The target is the preprotein translocase subunit SecD from Legionellaceae, possibly a single domain of it: MSNNSSIRPENILPDGVDNASINGKIVRKGTIAAFLANAEILEKQNSTDIQKQEAVRTMKELAPAVVATGLHQYVVFKNKEIEQILIDAE

The starting binder is a nanobody, numbered sequentially along its chain: QVQLVESGGGLVQSGDSLRLSCTASGRKLSIFTMGWYRQAPGKRRELVADIMLSGNPFYADSVKGRFTISRDNTKDTVYLQMNSLKPEDTAVYYCNAFILKTLRDYWGKGTQVTVSS

All structures and effects on binding described here are computed estimates, and none has been tested by experiment.

For the first variant, which mutates binder Thr33 to Leu, Asp50 to Ile and Arg104 to Tyr, the predicted verdict on binding is strongly unfavorable. In the starting design, Thr33 of CDR1 hydrogen-bonds to target Gln53, Asp50 of CDR2 forms a salt bridge with target Arg57, and Arg104 of CDR3 has no steady partner. The variant cannot be placed reliably on the target. Losing two polar interactions could account for this, although the three mutations cannot be separated here. The starting design remains the template, the best design so far, from which each variant is made and against which it is judged.

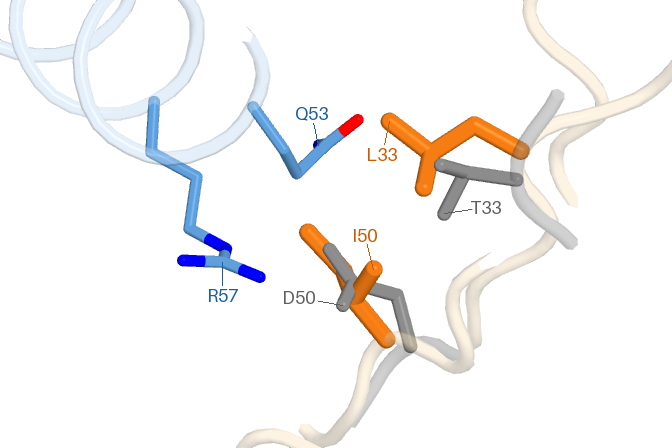
Thr33 to Leu and Asp50 to Ile are laid onto the template's pose near target Gln53 and Arg57, with old side chains gray, new ones orange and target residues blue. Dashes in these pictures mark polar contacts in a single prediction; only those that persist from model to model count as bonds in the text.

The variant with binder Arg104 to Tyr alone is expected to keep about the affinity of the template. Neither side chain makes a steady contact with the target, which probably explains the indifference, although binder Phe32 loses its packing against target Asp49 and Gln53. The mutation is not kept.

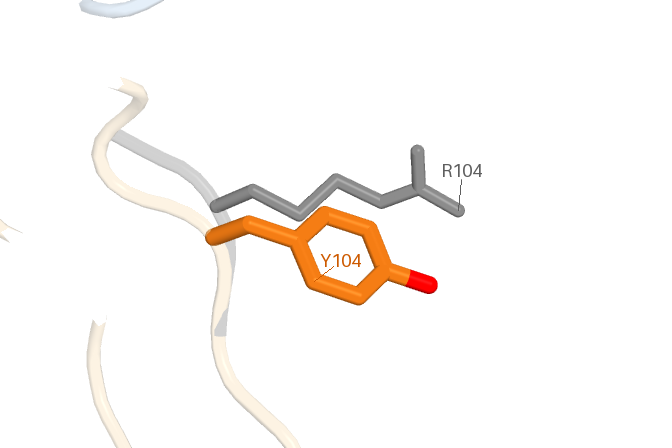
Arg104 to Tyr is shown, with no target residue near enough to draw.

Carrying only Thr33 to Leu, the binder is predicted to bind far worse than the template. Threonine both packs against target Gln53 and hydrogen-bonds to it, whereas the leucine variant has no dependable pose. Leucine is larger and has no hydroxyl, so crowding and lost polarity are both plausible causes. This mutation alone would suffice to explain the first result.

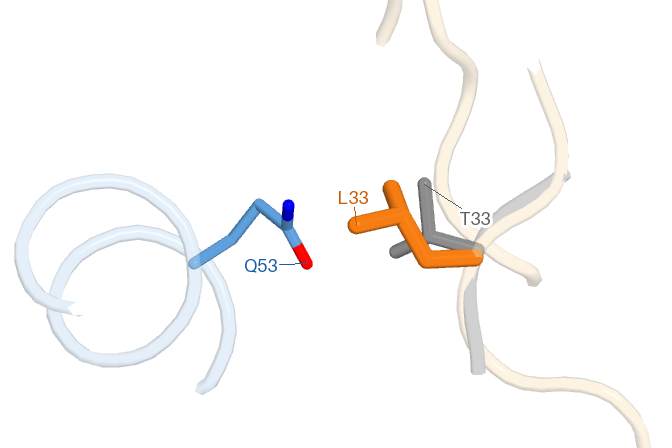
Thr33 to Leu is overlaid on the template's pose beside target Gln53.

With binder Asp105 mutated to Glu, predicted binding falls. This CDR3 residue keeps its salt bridge with target Lys60, but the longer side chain brings its negative charge close to target Asp88. Target Gln53 also trades its hydrogen bond with binder Thr33 for one with binder Asp50, and binder Phe32 loses its packing. Charge repulsion and these rearrangements may together explain the cost, and Asp105 stays.

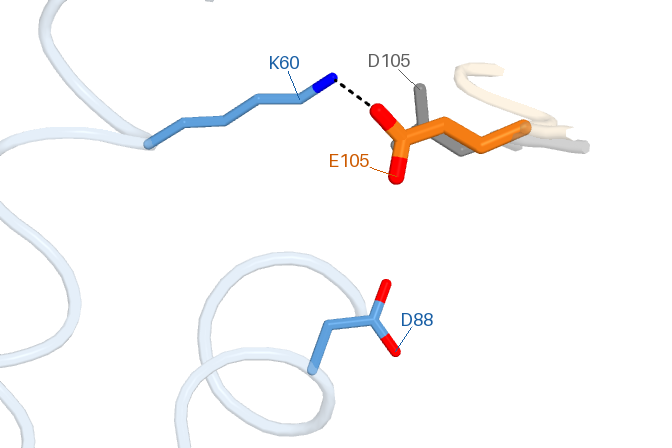
Asp105 to Glu is shown with target Lys60 and Asp88.

For binder Thr33 to Leu, Phe58 to Glu and Thr102 to Lys together, the prediction is a large reduction in binding. In the template, Phe58 of CDR2 lies against target Arg57, and Thr102 of CDR3 only grazes target Glu81. No credible complex emerges for the variant. Since Leu33 is enough to produce that result, little can be concluded about the other two mutations.

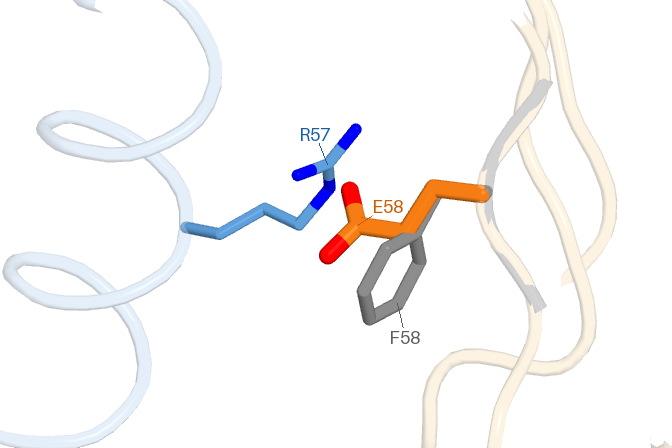
Phe58 to Glu is laid onto the template's pose next to target Arg57.

For binder Asp50 to Thr, the computed verdict is strongly unfavorable. A neutral threonine cannot reproduce the salt bridge from aspartate to target Arg57, and the variant finds no well-defined position on the target. In its present orientation, the binder appears to depend on that charge pair.

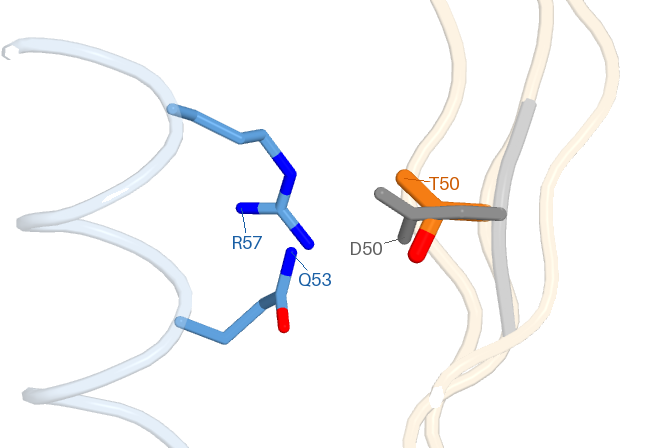
Asp50 to Thr is overlaid on the template's pose with target Gln53 and Arg57.

The variant combining binder Phe32 to Glu, Phe58 to Glu and Thr102 to Lys is predicted to gain affinity for the target. Lys102 packs against target Glu81 and forms a salt bridge with it, where threonine hardly made contact. In CDR1, Glu32 retains the phenylalanine's contact with target Asp49 but not with Gln53, while Glu58 rests on target Ile50 instead of Arg57.

The whole binder also shifts. Its framework residue Tyr37 gains a hydrogen bond to target Arg57, its Asp50 now lies against target Ile50, and its Met52 reaches target Thr48. Binder Thr33 loses its hydrogen bond to target Gln53, and framework residues Arg44 and Leu47 no longer pack against target Pro64 and Arg57, respectively. The new salt bridge is an attractive explanation, but the gain cannot be assigned to any one mutation. All three are carried forward as the new template.

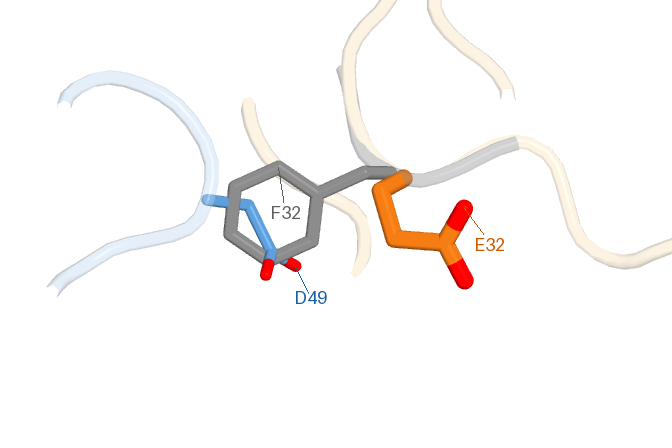
Phe32 to Glu is shown near target Asp49, with the old binder laid onto the new pose.

Carrying Thr33 to Gly, Leu100 to Ala and Leu103 to Gln, the binder is expected to bind far worse than this template. Thr33 packs against target Gln53 and Leu100 against target Lys52. Leu103, also in CDR3, sits among target Leu42, Val56, Glu81, Ile82 and Ile85, with its backbone hydrogen-bonded to target Lys60. The variant has no reliable pose, plausibly because it trims two packing side chains while putting a polar amide into a largely hydrophobic patch.

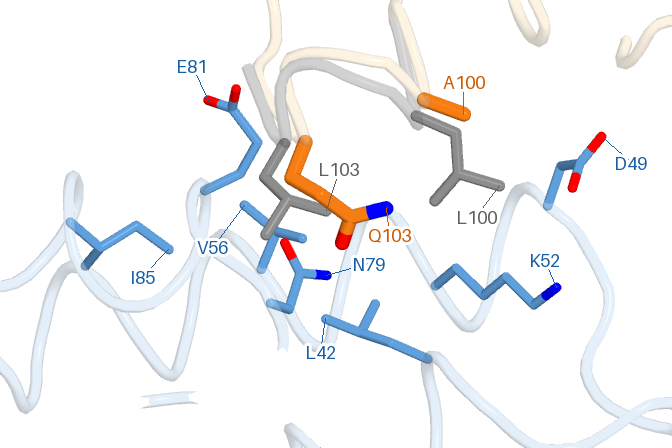
Leu103 to Gln and Leu100 to Ala are laid onto the template's pose among target Leu42, Asp49, Lys52, Val56, Asn79, Glu81 and Ile85.

With binder Glu32 to Phe, Glu58 to Gly and Lys102 to Thr in place, predicted binding falls steeply. The side chains that met target Asp49, Ile50 and Glu81 are all replaced, and no convincing complex results. Two of the mutations are reversions, so this variant is simply the starting design with glycine at position 58. Because the starting design does adopt a pose, the comparison suggests that position 58 needs a side chain, either for packing or to restrain the backbone.

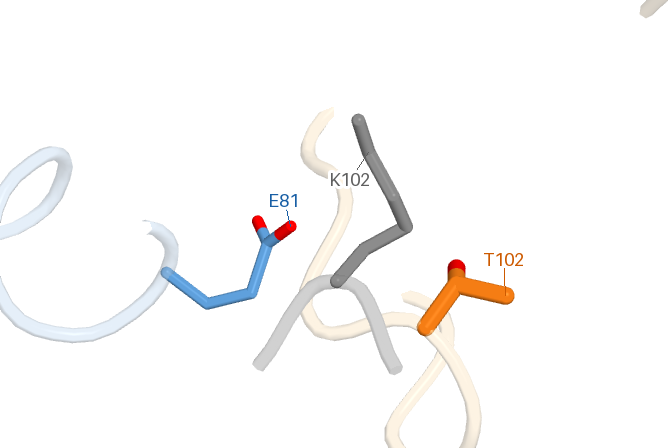
Lys102 to Thr is shown beside target Glu81.

When binder Thr33 to Leu is made in the current template, the prediction is again much weaker binding. Here threonine packs against target Gln53 without a hydrogen bond, yet leucine still leaves the binder with no settled placement. The lost hydrogen bond is therefore unlikely to be the whole explanation, and the size or shape of leucine probably matters.

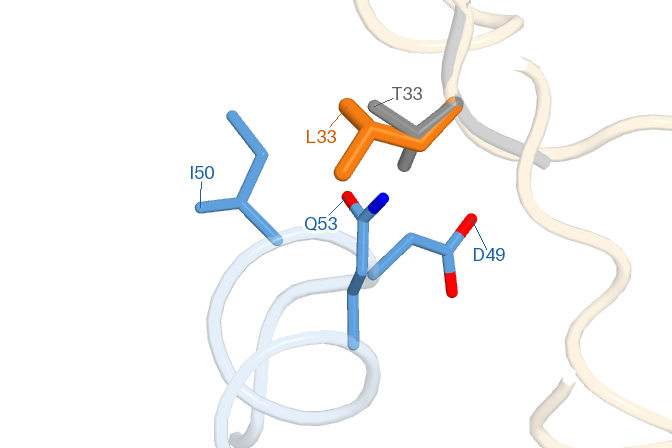
Thr33 to Leu is overlaid on the template's pose with target Asp49, Ile50 and Gln53.

For binder Asp50 to Ile, the predicted verdict is favorable. Since the shift in pose, the aspartate has lain against target Ile50 with no salt bridge. Isoleucine keeps that contact and makes it hydrophobic on both sides, which probably avoids the cost of partly burying a charge. Nearby, binder Thr33 regains its hydrogen bond to target Gln53 and moves its packing to target Asp49 and Ile50, while binder Met52 leaves target Thr48 and Asp49. The contrast with Asp50 to Thr may reflect context, as that mutation removed an aspartate still paired with target Arg57. This variant becomes the template.

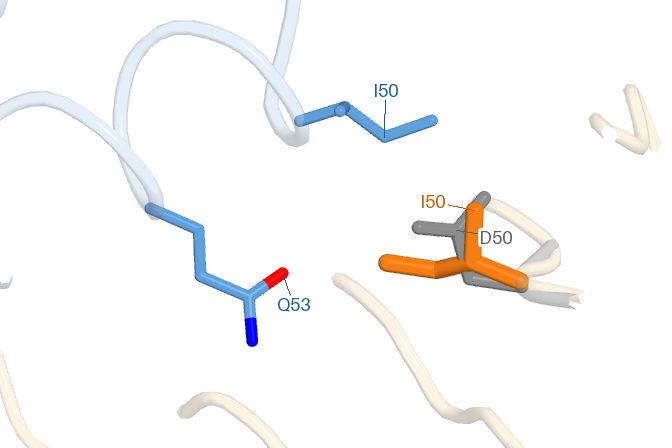
Binder Asp50 to Ile is shown with target Ile50 and Gln53.

The variant with binder Phe98 to Tyr is expected to lose much of its affinity. The CDR3 phenylalanine lies against target Lys52, Gln53 and Val56, and adding a single hydroxyl leaves no trustworthy pose. The ring may occupy a snug space with neither room nor a partner for a polar group.

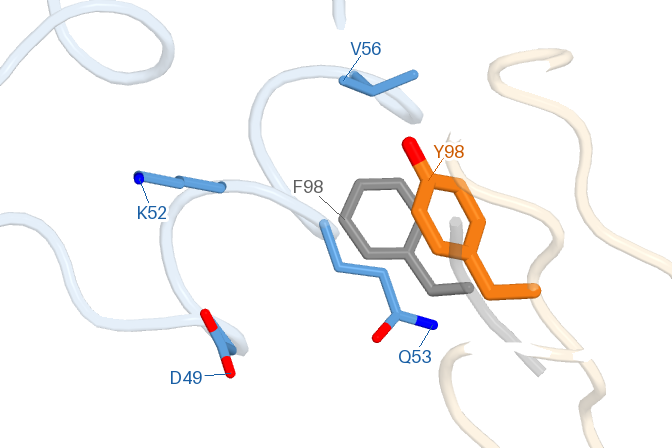
Phe98 to Tyr is shown among target Asp49, Lys52, Gln53 and Val56.

Carrying Thr33 to Phe, Phe98 to Gly and Leu100 to Lys, the binder is computed to bind far worse than the template. Its placement is too uncertain to give new contacts, but each mutation has a possible cost. A bulky ring replaces the threonine bonded to target Gln53, glycine removes the ring that covered target Lys52, Gln53 and Val56, and a positive charge arrives where leucine touched Lys52.

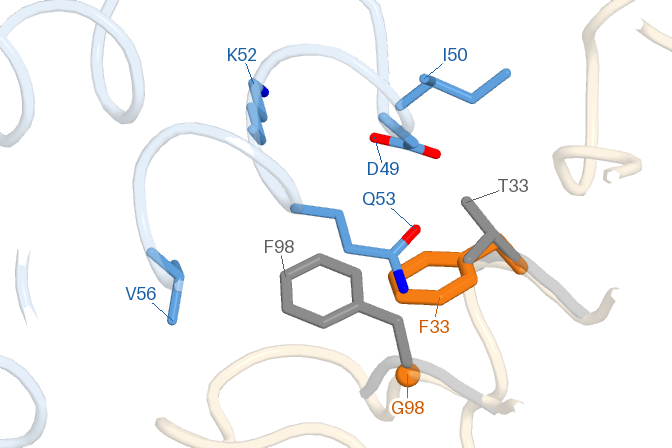
Thr33 to Phe and Phe98 to Gly are laid onto the template's pose near target Asp49, Ile50, Lys52, Gln53 and Val56.

With binder Lys101 mutated to Arg, predicted binding stays about level. Both residues only brush target Glu81, so exchanging one positive side chain for another at this CDR3 position seems to matter little. Neighboring Lys102 loses its packing against Glu81 but keeps the salt bridge. The template retains Lys101.

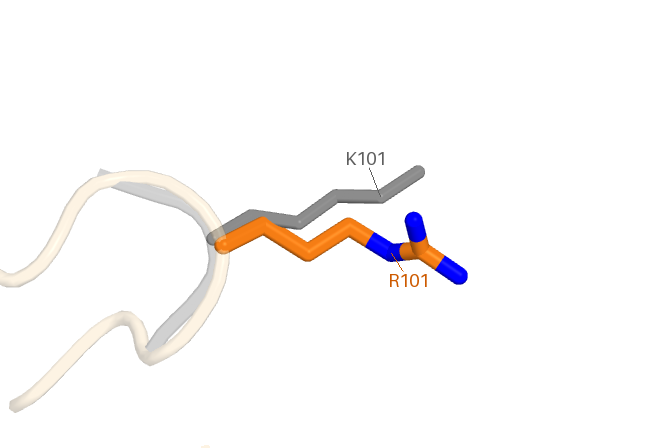
Lys101 to Arg is shown, with no target residue within drawing distance.

For binder Asp105 to Ser, the prediction is a large loss of binding. The aspartate, originally paired with target Lys60, now hydrogen-bonds to target Gln53 and forms a salt bridge with target Arg57. Serine is shorter and uncharged, and the lack of a reliable pose suggests that it cannot stand in. Together with the glutamate variant, this points to a need for both charge and suitable reach.

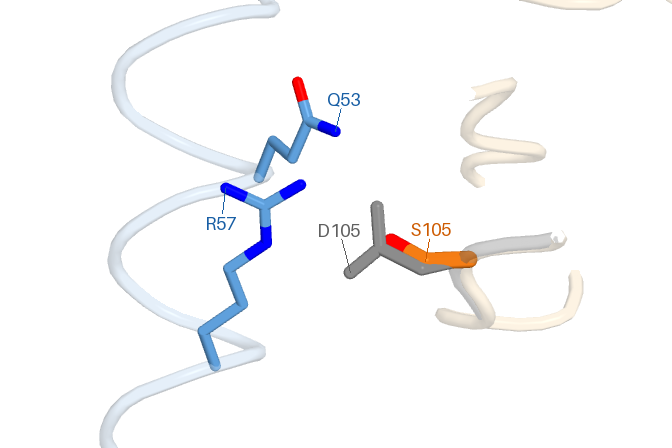
Asp105 to Ser is overlaid on the template's pose with target Gln53 and Arg57.

For binder Leu103 to Ile, the modeled verdict is strongly unfavorable. Isoleucine still touches target Leu42, Val56 and Glu81, but loses Ile82, Ile85 and the backbone hydrogen bond to Lys60. Binder Lys102 also stops packing against Glu81. The two isomers are similarly hydrophobic, so the likely cause is shape, as isoleucine branches closer to the backbone and appears to fill the patch less completely.

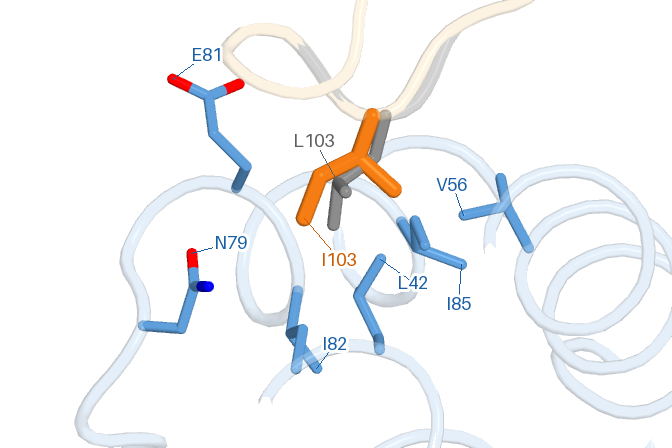
Leu103 to Ile is shown among target Leu42, Val56, Asn79, Glu81, Ile82 and Ile85.

The variant with binder Leu103 to Phe is predicted to lose a great deal of affinity. Phenylalanine preserves the backbone hydrogen bond and most of the packing, exchanging target Ile85 for Asn79. Binder Tyr37 and Trp107 gain packing against target Arg57, while binder Lys102 loses its packing against Glu81. These contacts do not readily explain so large a loss, although a flat ring may fit the patch less well than leucine.

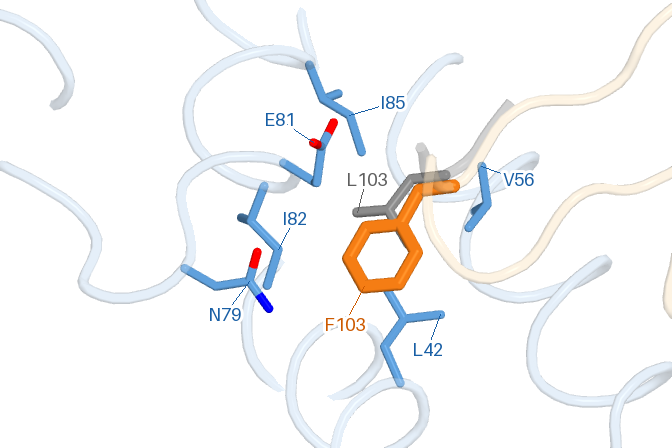
Leu103 to Phe is shown with target Leu42, Val56, Asn79, Glu81, Ile82 and Ile85.

Carrying Glu58 to Asp, Phe98 to Tyr and Leu103 to Phe, the binder is expected to bind far worse than the template. No dependable pose is found. Tyr98 and Phe103 are each damaging alone, so the effect of shortening the side chain that rests on target Ile50 cannot be judged.

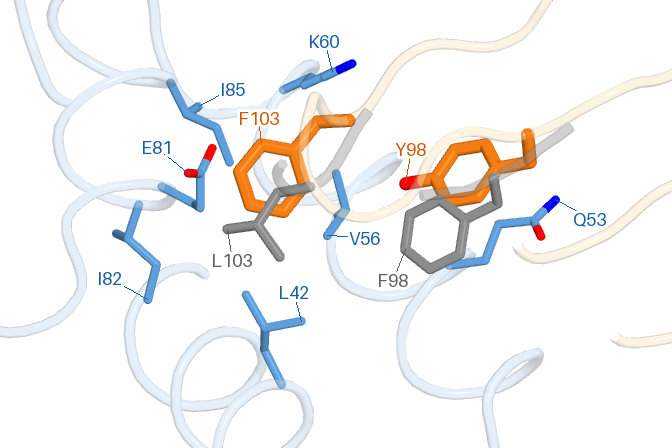
Leu103 to Phe and Phe98 to Tyr are shown with target Leu42, Gln53, Val56, Lys60, Glu81, Ile82 and Ile85.

The best design overall carries Phe32 to Glu, Asp50 to Ile, Phe58 to Glu and Thr102 to Lys. It is predicted to bind far better than the starting design, and its interface is modeled with moderate confidence.

Its sequence is: QVQLVESGGGLVQSGDSLRLSCTASGRKLSIETMGWYRQAPGKRRELVAIIMLSGNPEYADSVKGRFTISRDNTKDTVYLQMNSLKPEDTAVYYCNAFILKKLRDYWGKGTQVTVSS

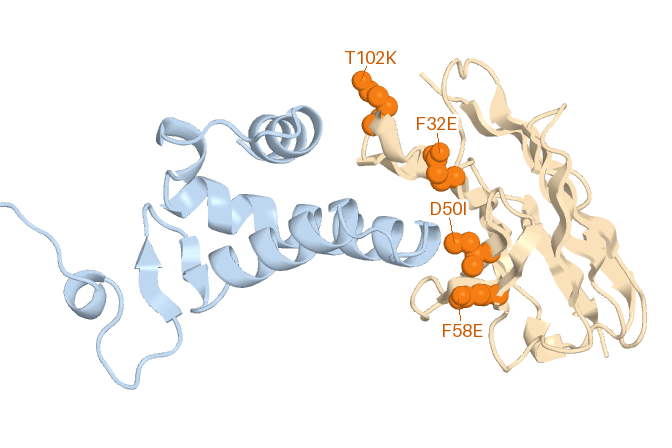
The final complex is shown with the target pale blue, the binder pale orange and the side chains that differ from the start as orange spheres.

Against this target, the predictions favor closely fitted hydrophobic side chains on the helical surface. Binder Leu103 occupies the patch around target Leu42, Val56, Ile82 and Ile85, and binder Phe98 covers target Lys52, Gln53 and Val56, with Leu100 alongside. In the final pose, isoleucine is preferred to aspartate at binder position 50, opposite target Ile50. Around this packing they favor a small, polar Thr33 facing target Gln53 and a short, acidic Asp105 reaching target Gln53 and Arg57. Binder Glu32, Glu58 and Lys102 are supported as a set, with the lysine pairing with target Glu81.

The predictions disfavor leucine at binder position 33, probably glycine at 58, and the removal of an acid while it holds a salt bridge to target Arg57. They also disfavor seemingly conservative mutations at the central contacts, namely tyrosine at 98, isoleucine or phenylalanine at 103, and glutamate at 105. The mutations tried at 101 and 104, which had little contact with the target at the time, leave predicted binding about the same.